# Side-chain edits to a minibinder against Staphylococcus Asp3

The target is Asp3, of the accessory Sec system of Staphylococcus.

Target sequence: MQTKYAMPILWRNTNKETYQHGSRIQFHSNGTYFENQLMPSGLQIHLWTMTTQFDQDGCTPNLPILKRGGHYRLIFEVEAHPVESVYFILTFYRKNDTKIKQLMMNHGPKDFEYPKEAYRYDIRMMNASCHRLTFKRMVLTEVQLNDDIQPTLACYDDMVKQVNHIIQRTRALQNANSF

Starting binder sequence: SNLSPIERMFRYVFEEAVEEGARIADREGDLAASRYLVDQFRESGVDEKYFPDFLDVLRLRLEEIVRRQ

All structures are computed, and every outcome comes from comparing predicted interfaces rather than from measurement.

## Round 1: Y12D

Y12, in the binder's first helix, rests against target S41. Y12D exchanges its aromatic ring for a short acidic side chain.

Applied to the starting design, the edit is predicted to be roughly binding-neutral and is not kept. D12 makes no lasting contact with the target, which suggests that the tyrosine contributes little at this stage.

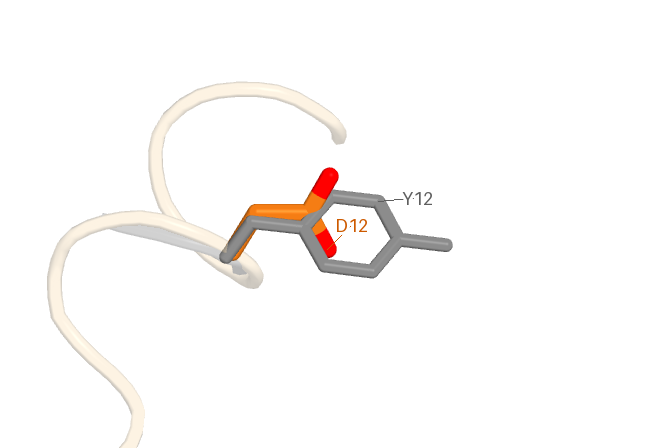
Y12D with the old binder overlaid on the new pose, old side chain gray and new one orange; target residues, blue in other close-ups, are too distant to appear. Throughout, dashed lines are the polar contacts of just the one model drawn; the text goes by what most predictions agree on, which may be fewer bonds.

## Round 2: G45E+Y50H

Both edits fall in the loop after the binder's second helix. The backbone of G45 hydrogen-bonds to target K110, and Y50 grazes target H107.

The predicted verdict on this variant is an equivalent binder, so the starting design stands. E45 lies against target L103 in place of the bond to K110, H50 brushes target N106, and binder V13 moves from target Y87 to I89. These exchanges may simply offset one another.

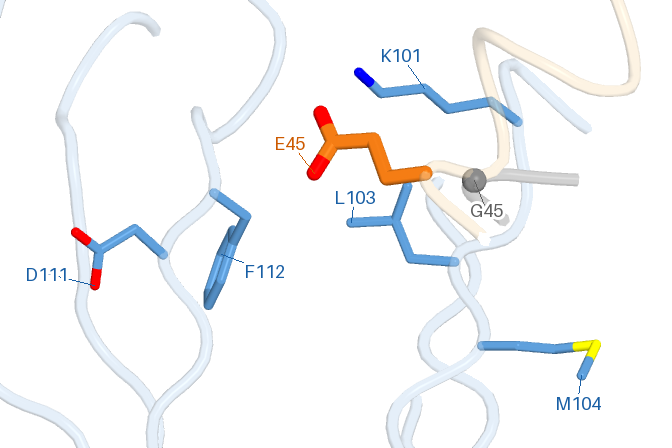
G45E beside target K101, L103, M104, D111 and F112.

## Round 3: V13E

V13, in the binder's first helix, sits against the target strand residues Y87 and M104. V13E puts a longer, negatively charged side chain there.

The variant's predicted engagement with the target intensifies greatly, and V13E is carried forward. E13 retains both contacts and adds a hydrogen bond to target Y87, while binder F14 now reaches target M104. Glutamate probably suits the site because its methylene groups preserve the packing while its carboxylate accepts a bond from the tyrosine hydroxyl.

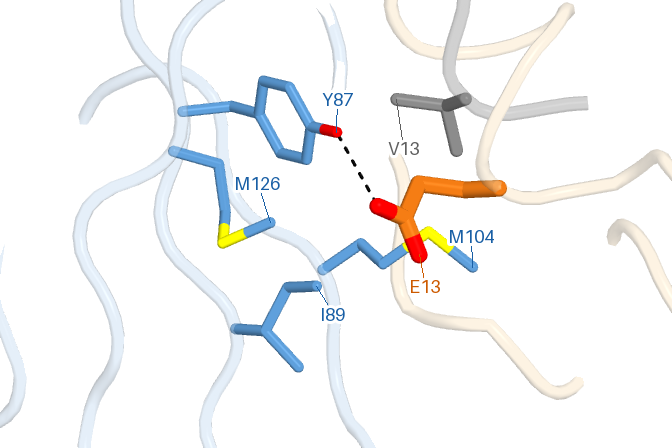
V13E with target Y87, I89, M104 and M126.

## Round 4: M9F+S34T

Binder M9, in the first helix, also lies against target Y87 and M104. Binder S34, in the second, meets target V163 and N164 and hydrogen-bonds to both the backbone and side chain of N164.

Applied to the best design so far, M9F+S34T strongly disfavors predicted binding and is discarded. The binder shifts: F9 has no stable partner, binder P5 leaves target E84 and S85, and binder R8 leaves target A128. T34 adds target V160 but loses the bond to the N164 backbone. A rigid ring may fit poorly where flexible methionine lay, although the threonine could share the blame.

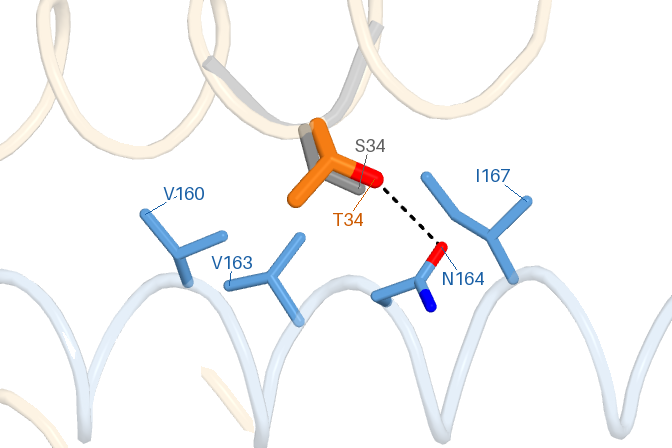
S34T with target V160, V163, N164 and I167, the old binder overlaid on the new pose.

## Round 5: D26N+F51I

D26, in the binder's first helix, forms a salt bridge with target R171. F51, in its third, covers M159, Q162 and V163 on a target helix.

The computed verdict is a severely impaired binder, and neither edit is kept. The variant cannot be placed reliably, so its contacts are unknown. Losing the charge, shrinking the hydrophobic side chain, or both could be responsible.

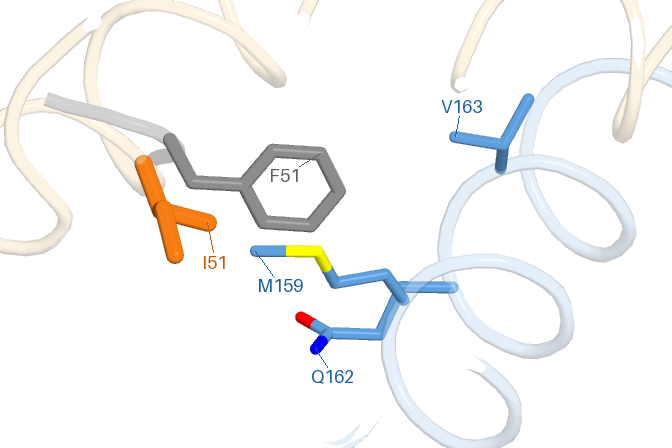
F51I overlaid on the earlier design's pose, with target M159, Q162 and V163.

## Round 6: M9F+R42F

Phenylalanine replaces both binder M9, which touches target Y87 and M104, and binder R42, which leans from the second helix onto target Y156 and M159.

This variant's modelled engagement fades sharply, and it is set aside. F42 contacts target P8 and M159, but F9 again finds no firm hold. The pose shifts, and binder P5 and R8 lose the same contacts as in round 4. The recurrence points to the shared M9F edit, without isolating it.

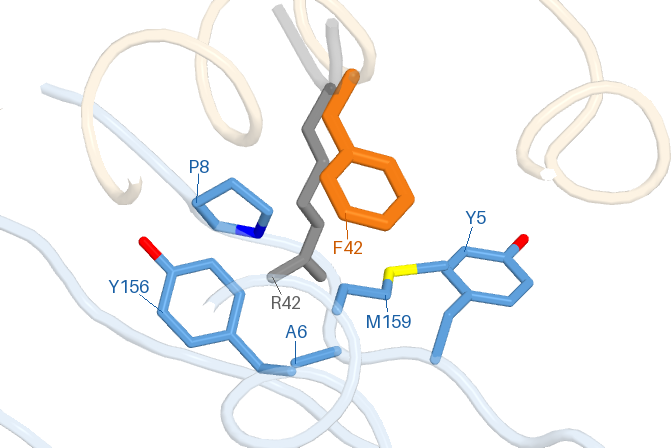
R42F near target P8, Y156 and M159, the old binder overlaid on the new pose.

## Round 7: S44A+Y50H

S44 ends the binder's second helix and pairs backbone to backbone with target M104. In the best design so far, binder Y50 hydrogen-bonds to target E84, N106 and H107 and rests against N106.

Applied to that design, S44A+Y50H disfavors predicted binding and is dropped. A44 keeps the backbone bond and adds packing against target M104, whereas H50 only skims target N106 and H107. The tyrosine's lost hydrogen bonds are the likelier cause. This would also explain why Y50H is tolerated in round 2, where Y50 has no such bonds to lose.

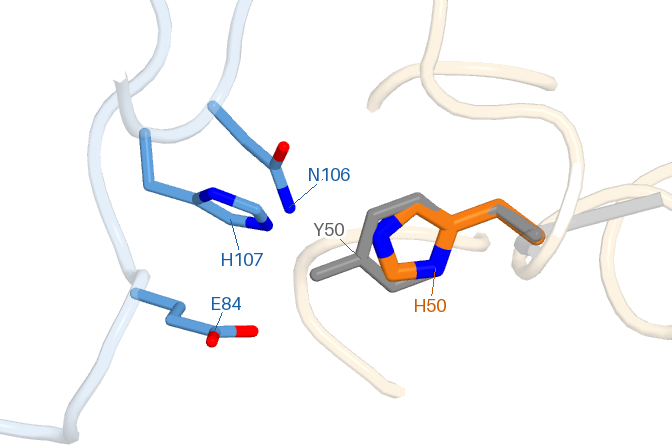
Y50H with target E84, N106 and H107.

## Round 8: M9Y+E63K

M9Y places tyrosine at the binder position facing target Y87 and M104. E63K reverses a charge in the third helix, where E63 lightly touches target T170 and L173.

The predicted verdict is a much weaker binder, which is not retained. K63 settles against target L173, but Y9 is disengaged, the binder moves, and its P5 and R8 lose contacts once more. As with phenylalanine, an aromatic ring at position 9 seems to unseat the start of the first helix.

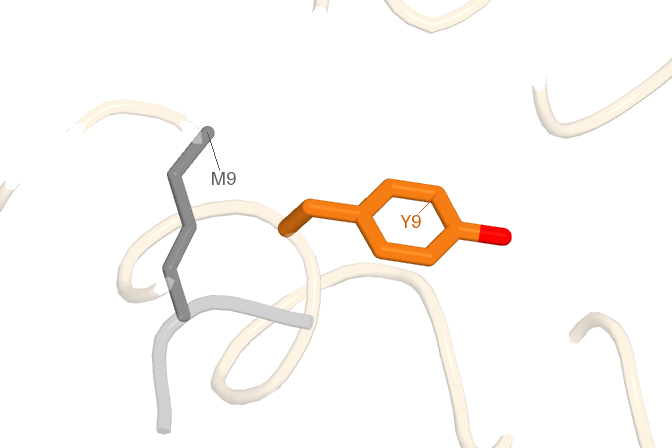
M9Y, the old binder overlaid on the new pose, with no target residue near enough to draw.

## Round 9: Y12H+L60R

Binder Y12 now lies against the target loop residues S41 and G42. L60, in the binder's third helix, has no consistent target contact.

The Y12H+L60R variant's engagement is predicted to intensify, and both edits are carried forward. H12 preserves the packing and adds a hydrogen bond to target S41, binder R8 gains one to target S129, and R60 stays off the interface. A compact polar ring may suit this loop, which the aspartate of round 1 does not engage, but an indirect contribution from L60R cannot be excluded.

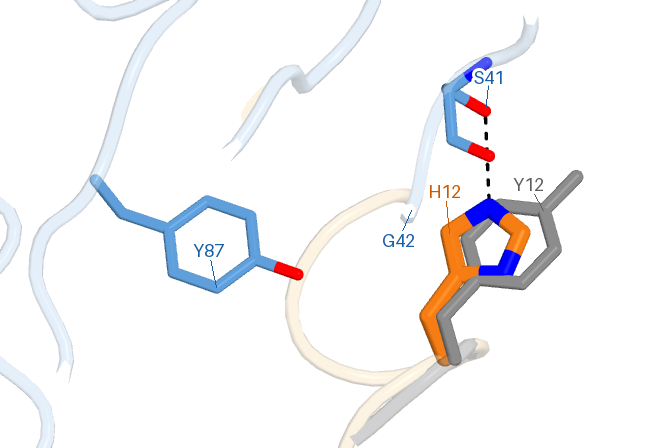
Y12H with target S41, G42 and Y87.

## Round 10: M9F+L55D

M9F again alters the binder methionine beside target Y87 and M104. L55D replaces a third-helix leucine that nestles among target Q162, V163 and I166.

Applied to the best design so far, the pair is predicted to disfavor binding heavily and is rejected. No dependable pose emerges. Burying a carboxylate against valine and isoleucine is generally costly, and may compound the difficulty of a ring at position 9.

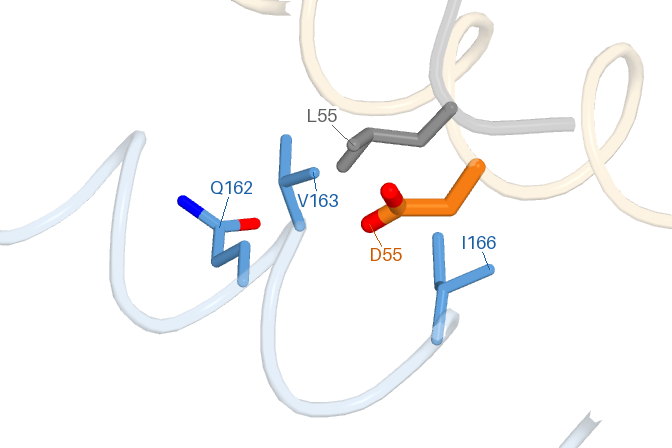
L55D overlaid on the earlier design's pose, with target Q162, V163 and I166.

## Round 11: E13K+L37F

Binder E13 hydrogen-bonds to target Y87 and touches Y87, I89 and M104. L37, in the binder's second helix, meets target V163.

The modelled verdict is a greatly impaired binder, and the edits are abandoned. K13 holds only target M104, while F37 extends to target I167. The first helix loses contacts with target S85, A128 and S129 and gains others at the target's C-terminus. Given round 3, losing the glutamate's bond is a plausible cause, though the bulk of F37 may also matter.

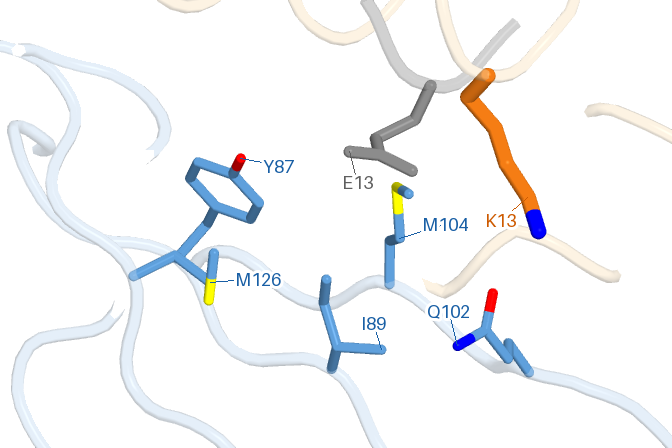
E13K with target Y87, I89, Q102, M104 and M126.

## Round 12: D26W

D26W substitutes a large, uncharged ring system for the first-helix aspartate that pairs with target R171.

The variant's predicted engagement remains about steady, and the edit is not adopted. W26 forms no persistent contact, while binder I6 picks up target E84 and N106. The salt bridge appears dispensable, perhaps because binder D30 also pairs with R171 or because the new contacts compensate. In hindsight, F51I becomes the stronger suspect in round 5.

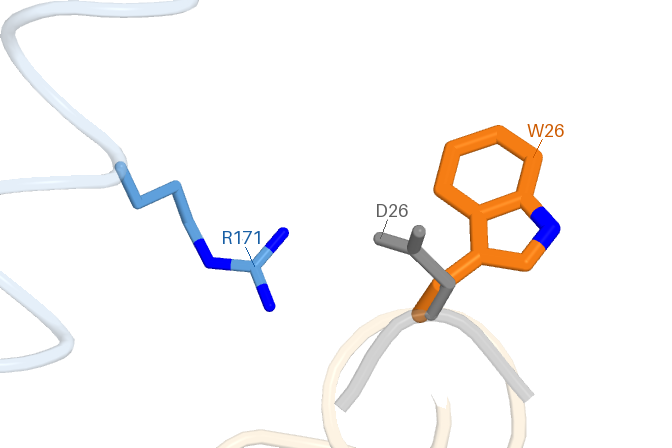
D26W beside target R171.

## Round 13: F14I+R35D

F14, in the binder's first helix, touches target M104. R35, in its second, lies along target V160.

Applied to the best design so far, F14I+R35D greatly disfavors computed binding and is not kept. The pose is too uncertain for contacts to explain the result. Aspartate lacks arginine's long aliphatic stem, and isoleucine might disturb the binder's own packing, but both explanations are conjecture.

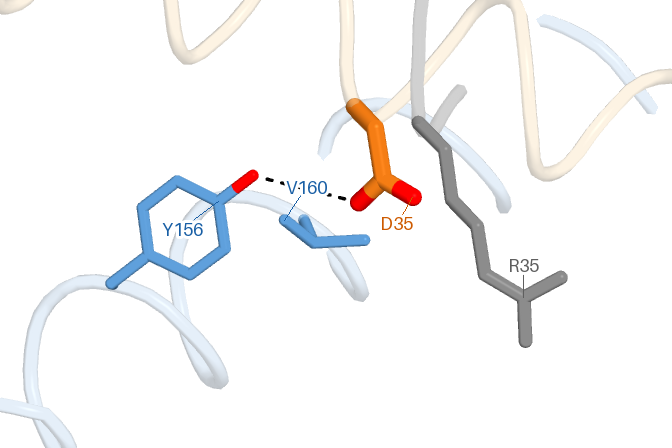
R35D with target Y156 and V160.

## Round 14: R8I+V46I

R8, in the binder's first helix, contacts target A128 and S129 and hydrogen-bonds to the latter. V46, in the loop after its second helix, rests on target M104.

The predicted verdict is an improved binder, and both edits are carried forward. I8 keeps only the contact with target A128. I46 forms a backbone-to-backbone hydrogen bond with target M104 and packs against M105, while binder F14 releases M104. Closer pairing of the loop with this target strand may outweigh the lost contacts, although neither edit is tested alone.

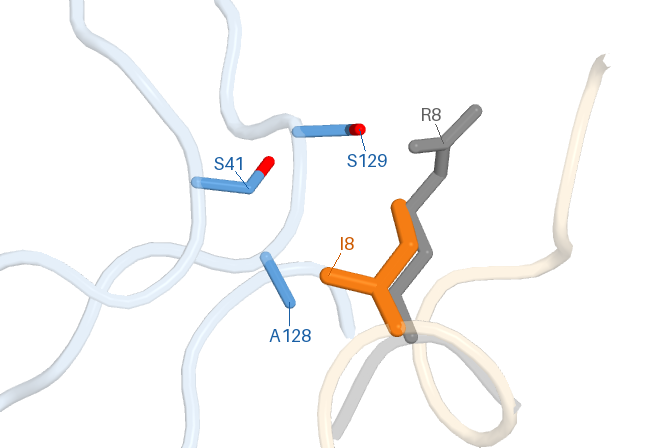
R8I with target S41, A128 and S129.

## Round 15: E13K+S34V

Binder E13 hydrogen-bonds to target Y87 and lies against it and M104. Binder S34 sits against target V163 and N164, bonding to the latter's backbone and side chain.

The E13K+S34V variant's engagement is expected to fade drastically, so the best design so far is unchanged. No trustworthy placement is found. Lysine cannot accept a hydrogen bond as glutamate does, and valine has no hydroxyl, so polar anchors on both helices are probably lost together.

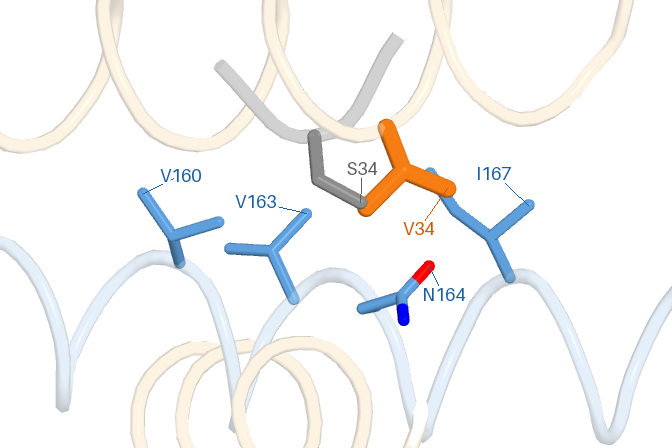
S34V overlaid on the earlier design's pose, with target V160, V163, N164 and I167.

## Round 16: D26E+L58A

D26E lengthens the binder acid paired with target R171. L58A truncates a third-helix leucine that abuts target V163.

Applied to the best design so far, these edits strongly disfavor predicted binding and are discarded. Neither new residue holds a target contact. Binder I46 and Y50 also lose their packing against target M105 and N106, respectively, though binder R42 gains target P151. Since round 12 loses the salt bridge at little cost, the missing leucine bulk is the more probable cause.

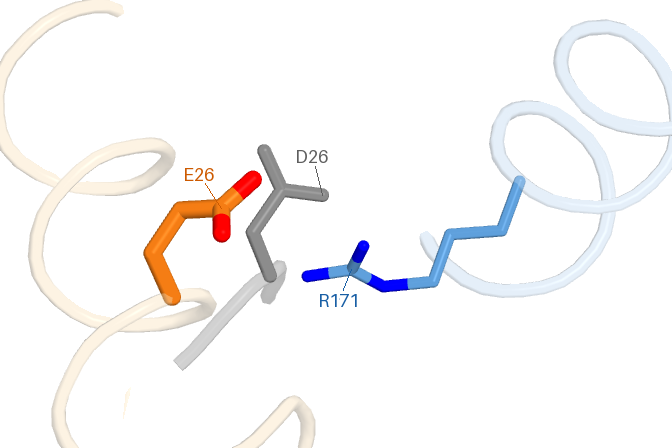
D26E beside target R171.

## Round 17: P5H+I8Y

Both positions lie early in the binder's first helix, P5 against target E84 and S85, and I8 against target A128.

The computed verdict is a far poorer binder, and neither edit is retained. H5 keeps proline's partners and adds hydrogen bonds to the backbone of target V83 and E84. Y8 moves to target S41, which binder H12 stops packing against, and binder I46 loses target M105. The tyrosine may crowd out H12, and the added bonds evidently do not rescue the variant.

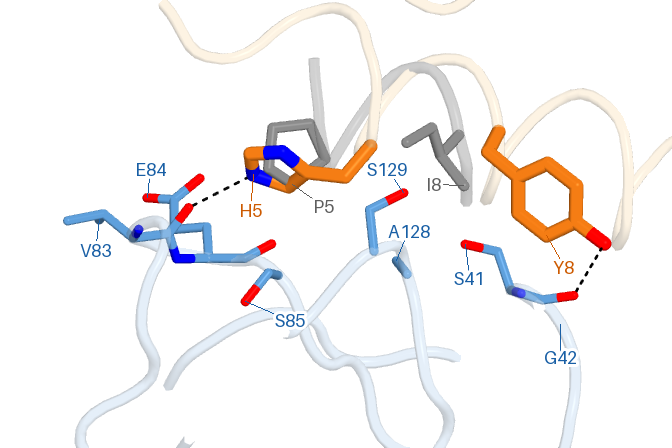
P5H+I8Y with target S41, G42, V83, E84, S85, A128 and S129.

## Round 18: L58P+V66K

In the binder's third helix, L58 touches target V163, and V66 lies against target T170 and Q174.

The variant's predicted engagement fades steeply, and it is rejected. Its position on the target is unresolved. Proline probably disrupts the helix as well as removing the leucine's packing, though a cost from the new lysine remains possible.

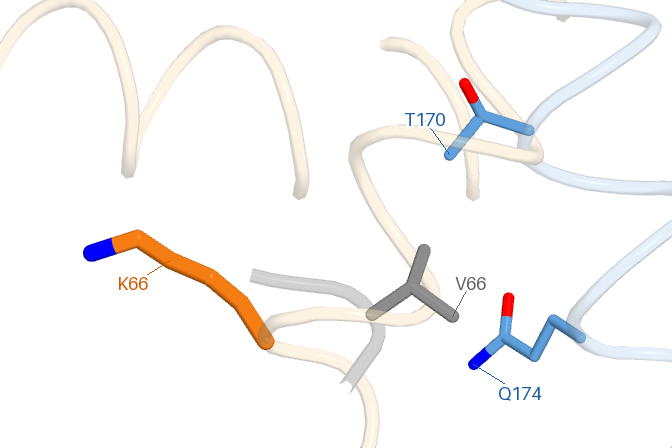
V66K overlaid on the earlier design's pose, with target T170 and Q174.

## The final design and what the target favors

The best design overall comes from round 14 and carries R8I+Y12H+V13E+V46I+L60R. Its interface is modelled with confidence, and its predicted binding is far better than that of the starting design.

Final binder sequence: SNLSPIEIMFRHEFEEAVEEGARIADREGDLAASRYLVDQFRESGIDEKYFPDFLDVLRRRLEEIVRRQ

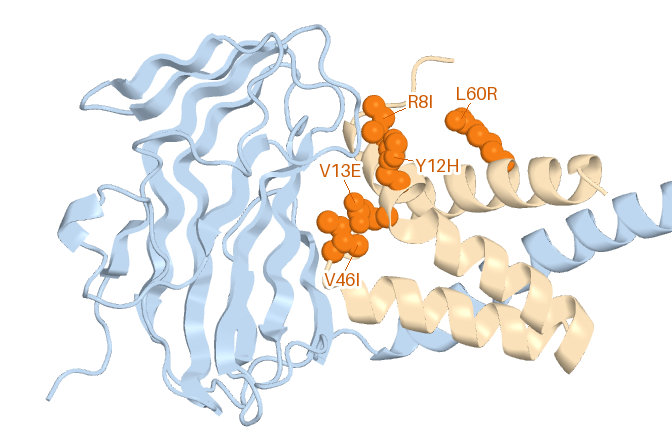
The final complex, with the target pale blue, the binder pale orange and side chains that differ from the start as orange spheres.

The predictions favor a binder that holds two target surfaces. On the strands and loops around target Y87 and M104, the clearest preference is glutamate at binder position 13, the only gain traced to a single edit. Flexible methionine is favored at 9, and tyrosine at 50 for its hydrogen bonds to target E84 and N106. Binder H12, I8 and I46 are supported only through paired edits, with the backbones of S44 and I46 bonding to target M104.

Along the target helix from Y156 to Q174, the predictions favor keeping the binder's large hydrophobic F51, L55 and L58 around target V163, and its small, hydrogen-bonding S34 at target N164, again on evidence from paired edits. Binder V38 and D30 also contact this helix but are untested, while the salt bridge from binder D26 appears optional.

The predictions argue against aromatic rings at binder position 9, lysine at 13, a negative charge at 55, alanine or proline at 58, and the combinations P5H+I8Y and F14I+R35D. New hydrogen bonds appear most useful where the surrounding packing is largely preserved.